Student: The target is the bacterial sulfur carrier protein ThiS, and the binder is a helical minibinder of 83 residues.

Target: MRITINGNPSDVPDGLTVAALLQHLGLHGPVAVERNREVVPRAEHSTTAVAGGDQIEIVHFVGGG

Starting design: SPEVKKRVRRLLALLEVLFESAKEEGKEKAVKVLEKIIEIIKKGLSSPDINVEEVYQKIKEVLDKYNISQMIGLERLFQRIFQ

Predicted structure:
Amino acid sequence: MRITINGNPSDVPDGLTVAALLQHLGLHGPVAVERNREVVPRAEHSTTAVAGGDQIEIVHFVGGG
Amino acid sequence: SPEVKKRVRRLLALLEVLFESAKEEGKEKAVKVLEKIIEIIKKGLSSPDINVEEVYQKIKEVLDKYNISQMIGLERLFQRIFQ
């Protein structure tokens, strides 16, 4: 499916949750996700589906340790 | 403007999620930096008319002080406030 991640068009596997999307992107460390201009609570990452055409904003801290 | 403050509050909510993520992962530097950033945004929101450019510049100063070259996605979220 085709989605937008931080303003960049991206092709990702179908059927991903937000949690699976983050794994697919290889993102490690502190992260926050906004889907279609709504904050996705961390407890909902594993149950929130990503759909084609979604606008995903990811903020993550690189380093910090 | 009420619309600008609404967008800043959404940004704050997202950064608070990132802060909790950093705490859960034991990332002490990230926790300290995010705590300061969140405080700067909250102080800006307490003013009758928020100066978003000033808020962003103060945040960049914190990032520079702690040698944080990458907080991916942050600049884009601030750019969206003006759009």

How does it sit?

Tutor: Every structure and binding outcome here comes from computation, with nothing measured. The binder's first helix lies across the target's Pro30 to Glu34 and Val59. Its second helix and a later loop surround the target's Phe61, while its last helix brings arginines to the target's Glu34 and Glu57. Each variant is compared with the reference, the best design so far.

Student: Take R10V with L14F. Binder Arg10 sits near the target's like-charged Arg37, and Leu14 packs against target Ala32, Val33, Glu34, Val39 and Val59. What's the predicted outcome?

Tutor: A reduction in binding. Val10 only grazes the target, Phe14 adds contact with target Glu57, and binder Arg80 loses its salt bridge to that glutamate. The ring may be too bulky there, though either replacement could be responsible.

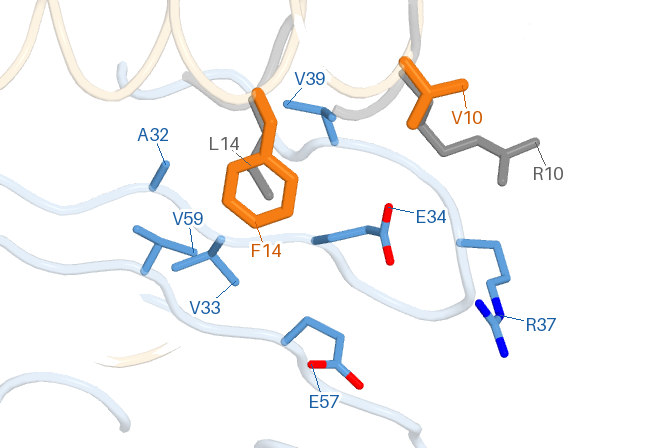
L14F and R10V near target Ala32, Glu34, Arg37 and Val59, with old side chains gray, new ones orange and target residues blue. Each close-up shows one of several predicted models, with close polar atoms joined by dashes; the text goes by what most predictions agree on, which may be fewer bonds.

Student: Suppose V17T and K27R are present, where Val17 touches target Ala32 and Lys27 touches target Pro30. Is poorer binding predicted?

Tutor: No, about as good as before. Both contacts persist, and Thr17 also reaches target Arg42. Threonine keeps valine's branched shape and arginine keeps lysine's charge, which probably explains the tolerance.

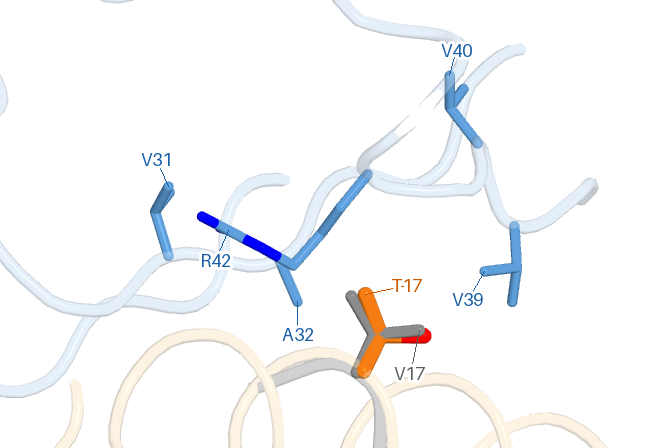
V17T beside target Ala32 and Arg42.

Student: L14G with K27N changes the leucine on the target's strands and the lysine on its Pro30. Is that a predicted improvement or regression?

Tutor: A large regression, with no reliable pose to inspect. Glycine removes the packing side chain and tends to destabilize helices, making it my suspect, but Asn27 may contribute.

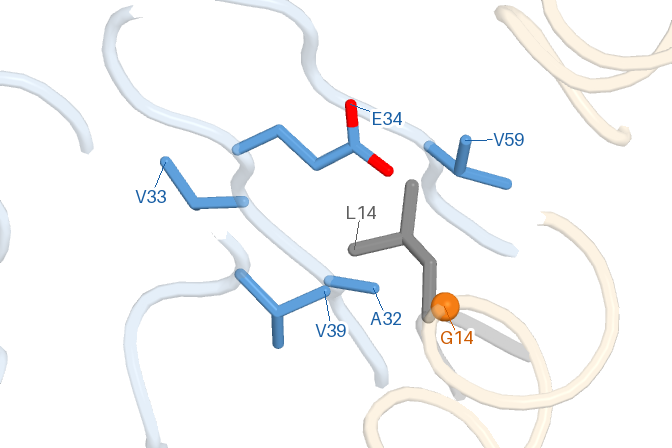
L14G by target Ala32, Val33, Glu34, Val39 and Val59.

Student: What is expected of R10I with L34D? Binder Arg10 is near target Arg37, and binder Leu34 rests against target Phe61.

Tutor: A large reduction, and again the binder's placement is uncertain. Burying aspartate's charge against an aromatic ring would be costly, although that remains an inference with Ile10 also present.

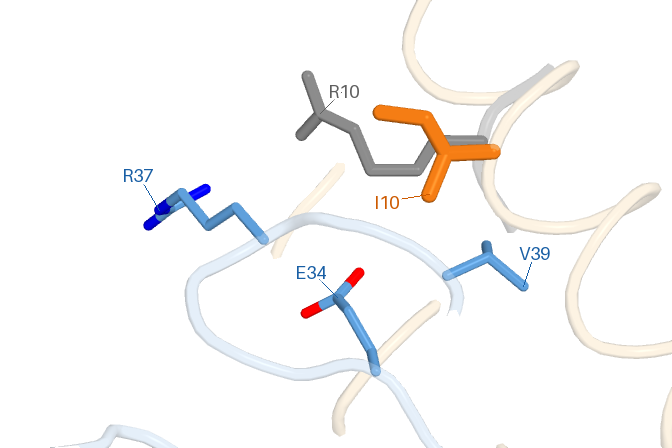
R10I near target Glu34, Arg37 and Val39.

Student: Consider I72V with R80L. Ile72 packs on target His60 and Val62, with a backbone hydrogen bond to His60. Arg80 forms salt bridges with target Glu34 and Glu57, near Arg37. Would predicted binding suffer?

Tutor: No, it holds level. Val72 preserves the isoleucine's contacts, while Leu80 merely brushes Glu57. Losing the salt bridges may be offset by relieving repulsion from Arg37.

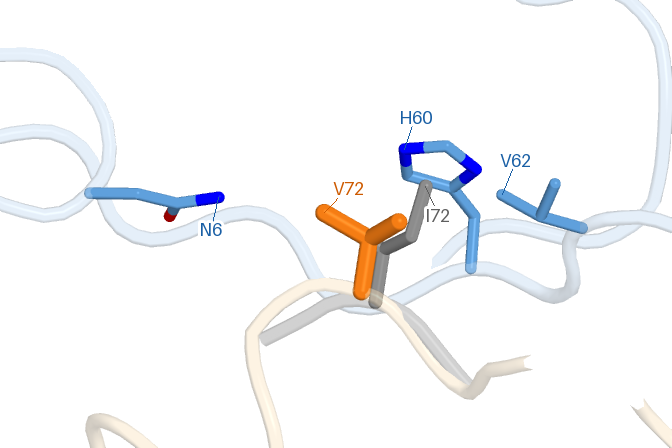
I72V beside target His60 and Val62.

Student: Binder Ala30 touches target Phe61 and makes a backbone hydrogen bond with target Gly64. Is A30E modelled as an improvement or a regression?

Tutor: An improvement, and it becomes the reference. Glu30 still meets Phe61, but the Gly64 bond disappears, as does packing by binder Val33 and Leu77 on target Phe61 and Val59, respectively. The contacts don't explain this gain.

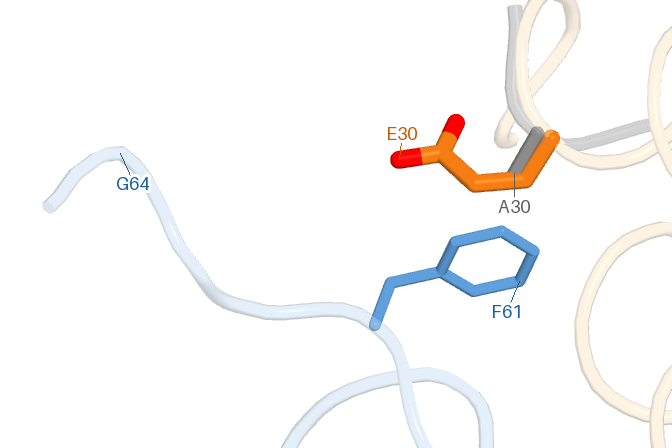
A30E with target Phe61 and Gly64.

Student: What's the computed outcome of A22V with G73P? Ala22 sits against target Pro30, and Gly73 skims target Asn6, Ile58 and Val59.

Tutor: A reduction. Val22 reaches target Phe61 as well as Pro30, and Pro73 just grazes target His60. Valine may crowd its site, or proline may strain the loop.

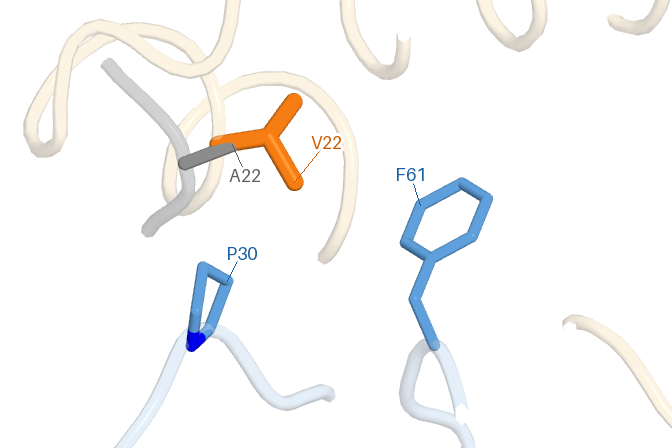
A22V with target Pro30 and Phe61.

Student: Suppose we have A22G and E24P. Ala22 contacts target Pro30, and Glu24 makes a salt bridge with target Arg42. Is a poorer binder predicted?

Tutor: Yes, much poorer. The pose shifts: Gly22 hardly meets Pro30, Pro24 lies against target Pro30 and Phe61, and binder Glu25 and Lys27 leave Pro30. The salt bridge is gone too. Glycine and proline together probably disrupt the end of the first helix.

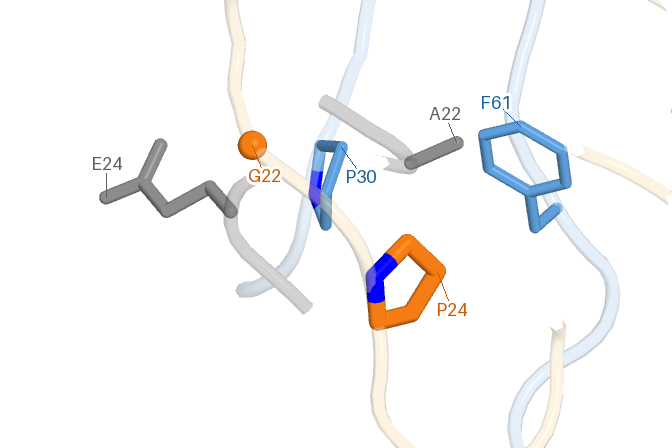
E24P and A22G near target Pro30 and Phe61, with the old binder laid onto the new pose.

Student: Does M71S with I72F improve predicted binding or set it back? Met71 packs against target Phe61, and Ile72 against target His60 and Val62.

Tutor: It's a large setback. Ser71 still touches Phe61 and hydrogen-bonds to Val62's backbone, while Phe72 trades Val62 for target Ile58. Binder Gln70 loses its backbone bond to target Val62, and Leu14 loses some packing. A small polar residue beside a bulky one may seat this loop badly.

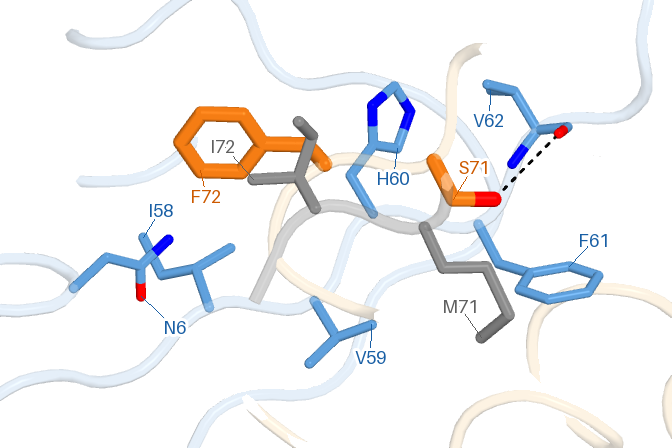
I72F and M71S among target Ile58, His60, Phe61 and Val62.

Student: What do the predictions give for E25Q with Q70A? Glu25 lies against target Gly29 and Pro30, and Gln70 has that backbone bond to Val62.

Tutor: An improvement, so both are carried into the reference. Gln25 keeps the packing and adds hydrogen bonds to the backbone of target His28 and Gly29, while Ala70 retains its bond. An amide can donate to backbone carbonyls where a carboxylate cannot, a plausible reason, though neither replacement appears alone.

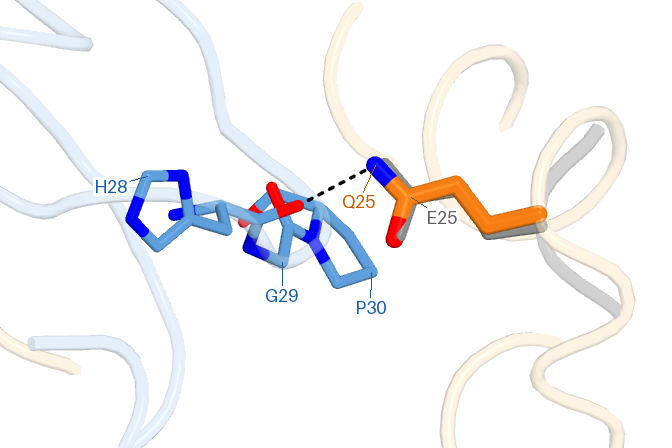
E25Q beside target His28, Gly29 and Pro30.

Student: Suppose V62A and M71I come next. The binder's own Val62 has no steady target contact, and Met71 touches target Phe61. Would modelled binding weaken?

Tutor: No, it strengthens, and this is the new reference. Ile71 stays on Phe61, binder Val33 regains contact with that ring, and Ala62 remains off the interface. The stiffer isoleucine may organize the pocket, but Ala62 could help through the fold.

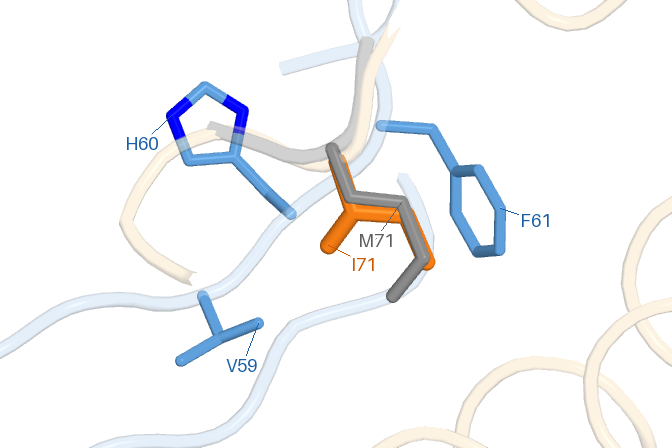
M71I with target Val59, His60 and Phe61.

Student: In L14V with R76M, Leu14 starts on the target's strands, while Arg76 touches target Asn6 and Gly7 and forms a salt bridge with Glu57. Is the prediction better or worse than the reference?

Tutor: Worse. Val14 keeps target Val39 and Val59 but no longer reaches Ala32, Val33 or Glu34, and Met76 barely meets Asn6 and Glu57. Lost packing, lost charge pairing or both could account for it.

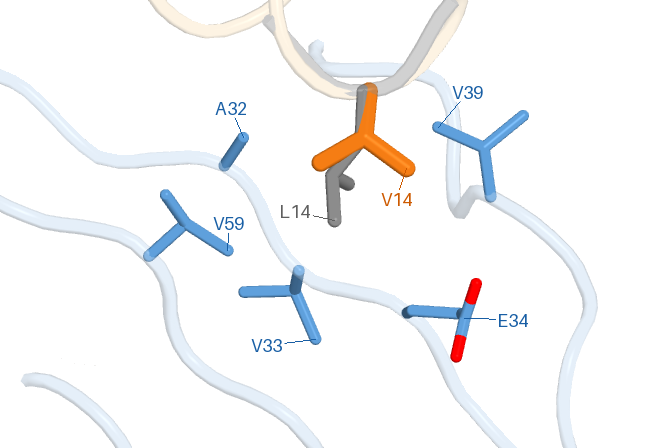
L14V by target Ala32, Val33, Glu34, Val39 and Val59.

Student: What's the expected effect of E53T with I68V? Binder Glu53 makes no lasting target contact, and Ile68 touches target Phe61.

Tutor: No meaningful shift. Thr53 also stays clear, and Val68 still reaches the ring, so the extra carbon seems dispensable.

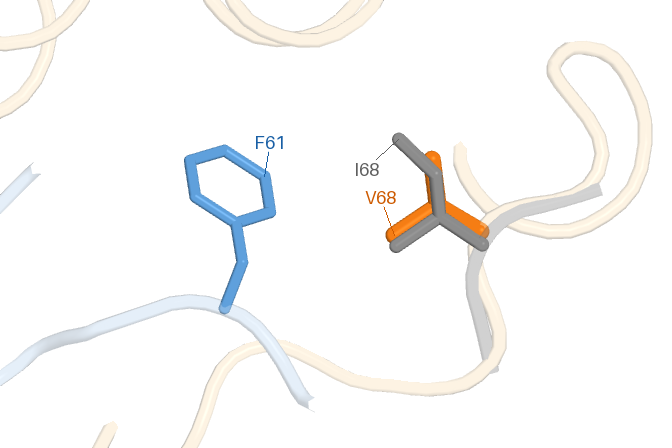
I68V next to target Phe61.

Student: Say A70K accompanies I72V. Ala70 and Ile72 make backbone bonds to target Val62 and His60, respectively, and Ile72 packs on both. Does predicted binding drop?

Tutor: No, it's about the same. Lys70 packs against Val62 but loses the backbone bond, and Val72 keeps its contacts. Perhaps the packing compensates.

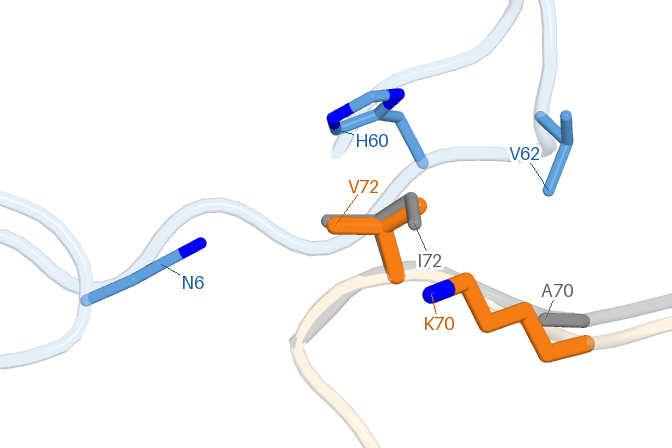
I72V and A70K near target His60 and Val62.

Student: Is K27R alone, at the lysine touching target Pro30, a computed improvement or regression?

Tutor: Neither; it performs on par. Arg27 touches Pro30 too, presumably because either long side chain can lie along the proline. Binder Arg10 loses a hydrogen bond to target Arg37's backbone at no evident cost.

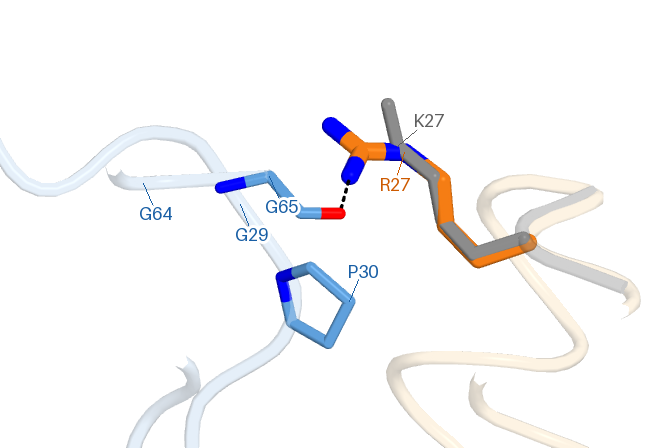
K27R near target Gly29 and Pro30.

Student: What's predicted for R76H, given Arg76's packing on target Asn6 and Gly7 and its salt bridge to Glu57?

Tutor: Little change. His76 keeps the Asn6 and Gly7 contacts and hydrogen-bonds to Glu57, while binder Arg80 picks up a salt bridge there. Glu57 still has polar partners, which may be enough.

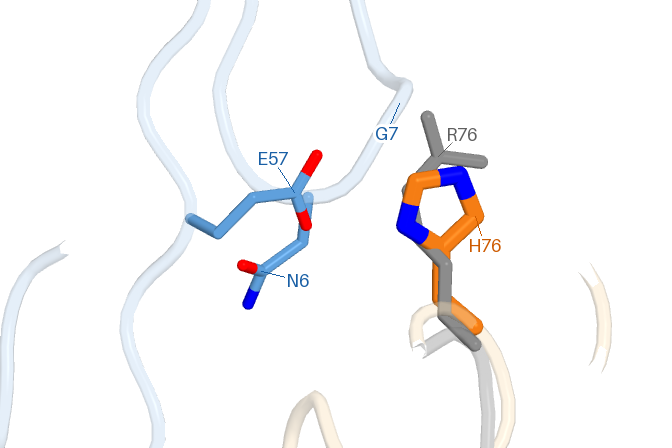
R76H with target Asn6, Gly7 and Glu57.

Student: Binder Ala13 scarcely touches target Val39. With A13K, would we expect a poorer binder?

Tutor: No, a comparable one. Lys13 now packs against Val39, but that probably peripheral contact brings no clear benefit.

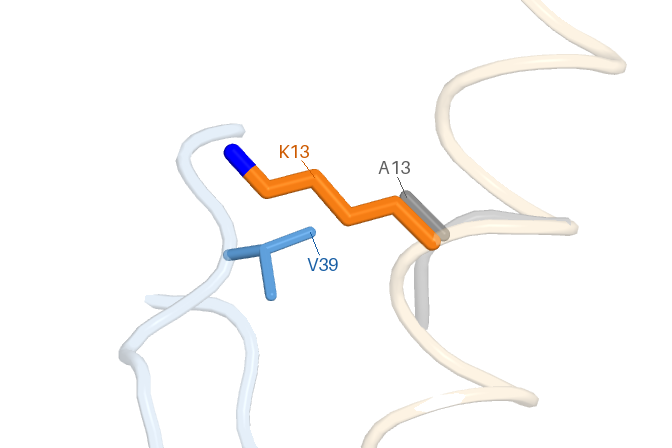
A13K beside target Val39.

Student: Does A70G, where alanine's backbone bonds to target Val62, come out ahead or behind in predicted binding?

Tutor: Neither. Gly70 keeps the bond, and binder Ser69 gains contact with Val62. Glutamine, alanine and glycine all make this bond, as fits an interaction needing no side chain.

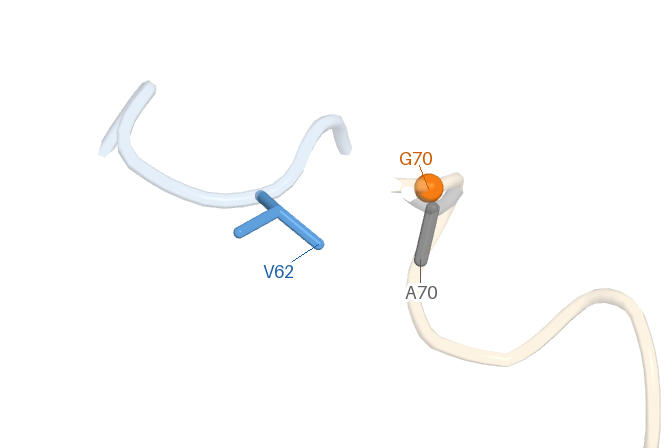
A70G next to target Val62.

Student: What's the modelled outcome of L18F with I72T? Leu18 contacts target Pro30, Val31, Val59 and Phe61, and Ile72 sits on target His60 and Val62.

Tutor: No real shift. Phe18 additionally reaches target Ala32 and His60, while Thr72 keeps its packing and backbone bond with His60 but loses Val62. Both may be tolerated, or a gain may hide a loss.

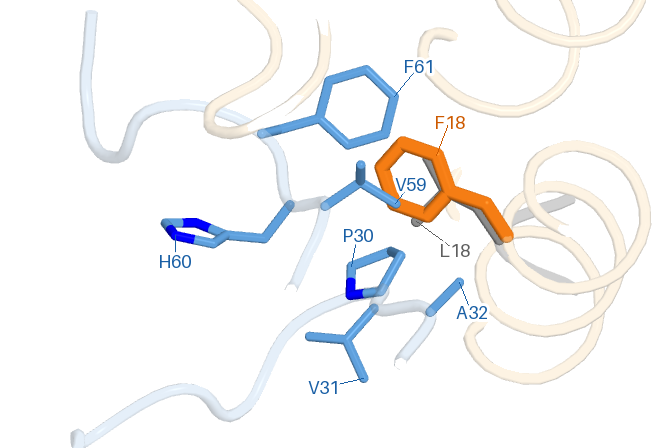
L18F among target Pro30, Val31, Ala32, Val59, His60 and Phe61.

Student: Which design is best overall?

Tutor: The one carrying E25Q, A30E, V62A, Q70A and M71I. It is predicted to bind far better than the start, with a confidently modelled interface.

Final design: SPEVKKRVRRLLALLEVLFESAKEQGKEKEVKVLEKIIEIIKKGLSSPDINVEEVYQKIKEALDKYNISAIIGLERLFQRIFQ

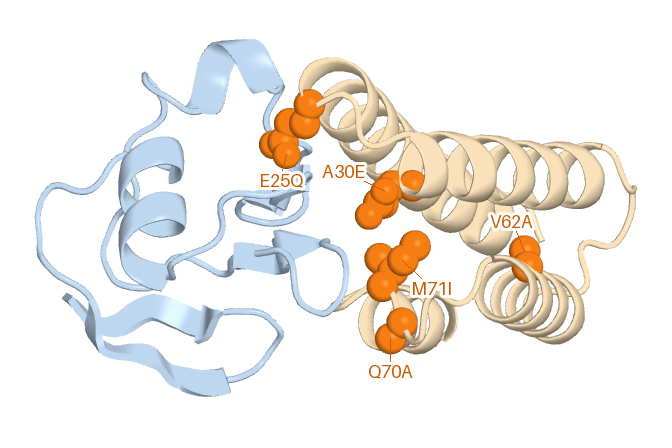
The whole final complex, with the target pale blue, the binder pale orange and side chains that differ from the start as orange spheres.

Student: So what does this target want from a binder?

Tutor: The predictions favor hydrophobic cover for its strands and its Phe61. On the binder, that means leucine at 14, leucine or possibly phenylalanine at 18, and Val33, Leu34, Ile71 and isoleucine or valine at 68 around the ring. Glutamate beats alanine at 30, for unclear reasons. The loop at 70 to 72 pairs with the target's backbone, accepting varied side chains at 70 and compact branched ones at 72.

Around that core, the favored design has Ala22 on target Pro30, Gln25 bonding to the adjacent target backbone, Glu24 facing target Arg42, and arginine at 76 facing target Glu57, where histidine also serves.

The predictions argue against resizing Leu14, putting aspartate at 34, placing glycine or proline in the first helix, and combining Val22 with Pro73 or Ser71 with Phe72. Those warnings all come from paired replacements, so the blame on any single residue is provisional.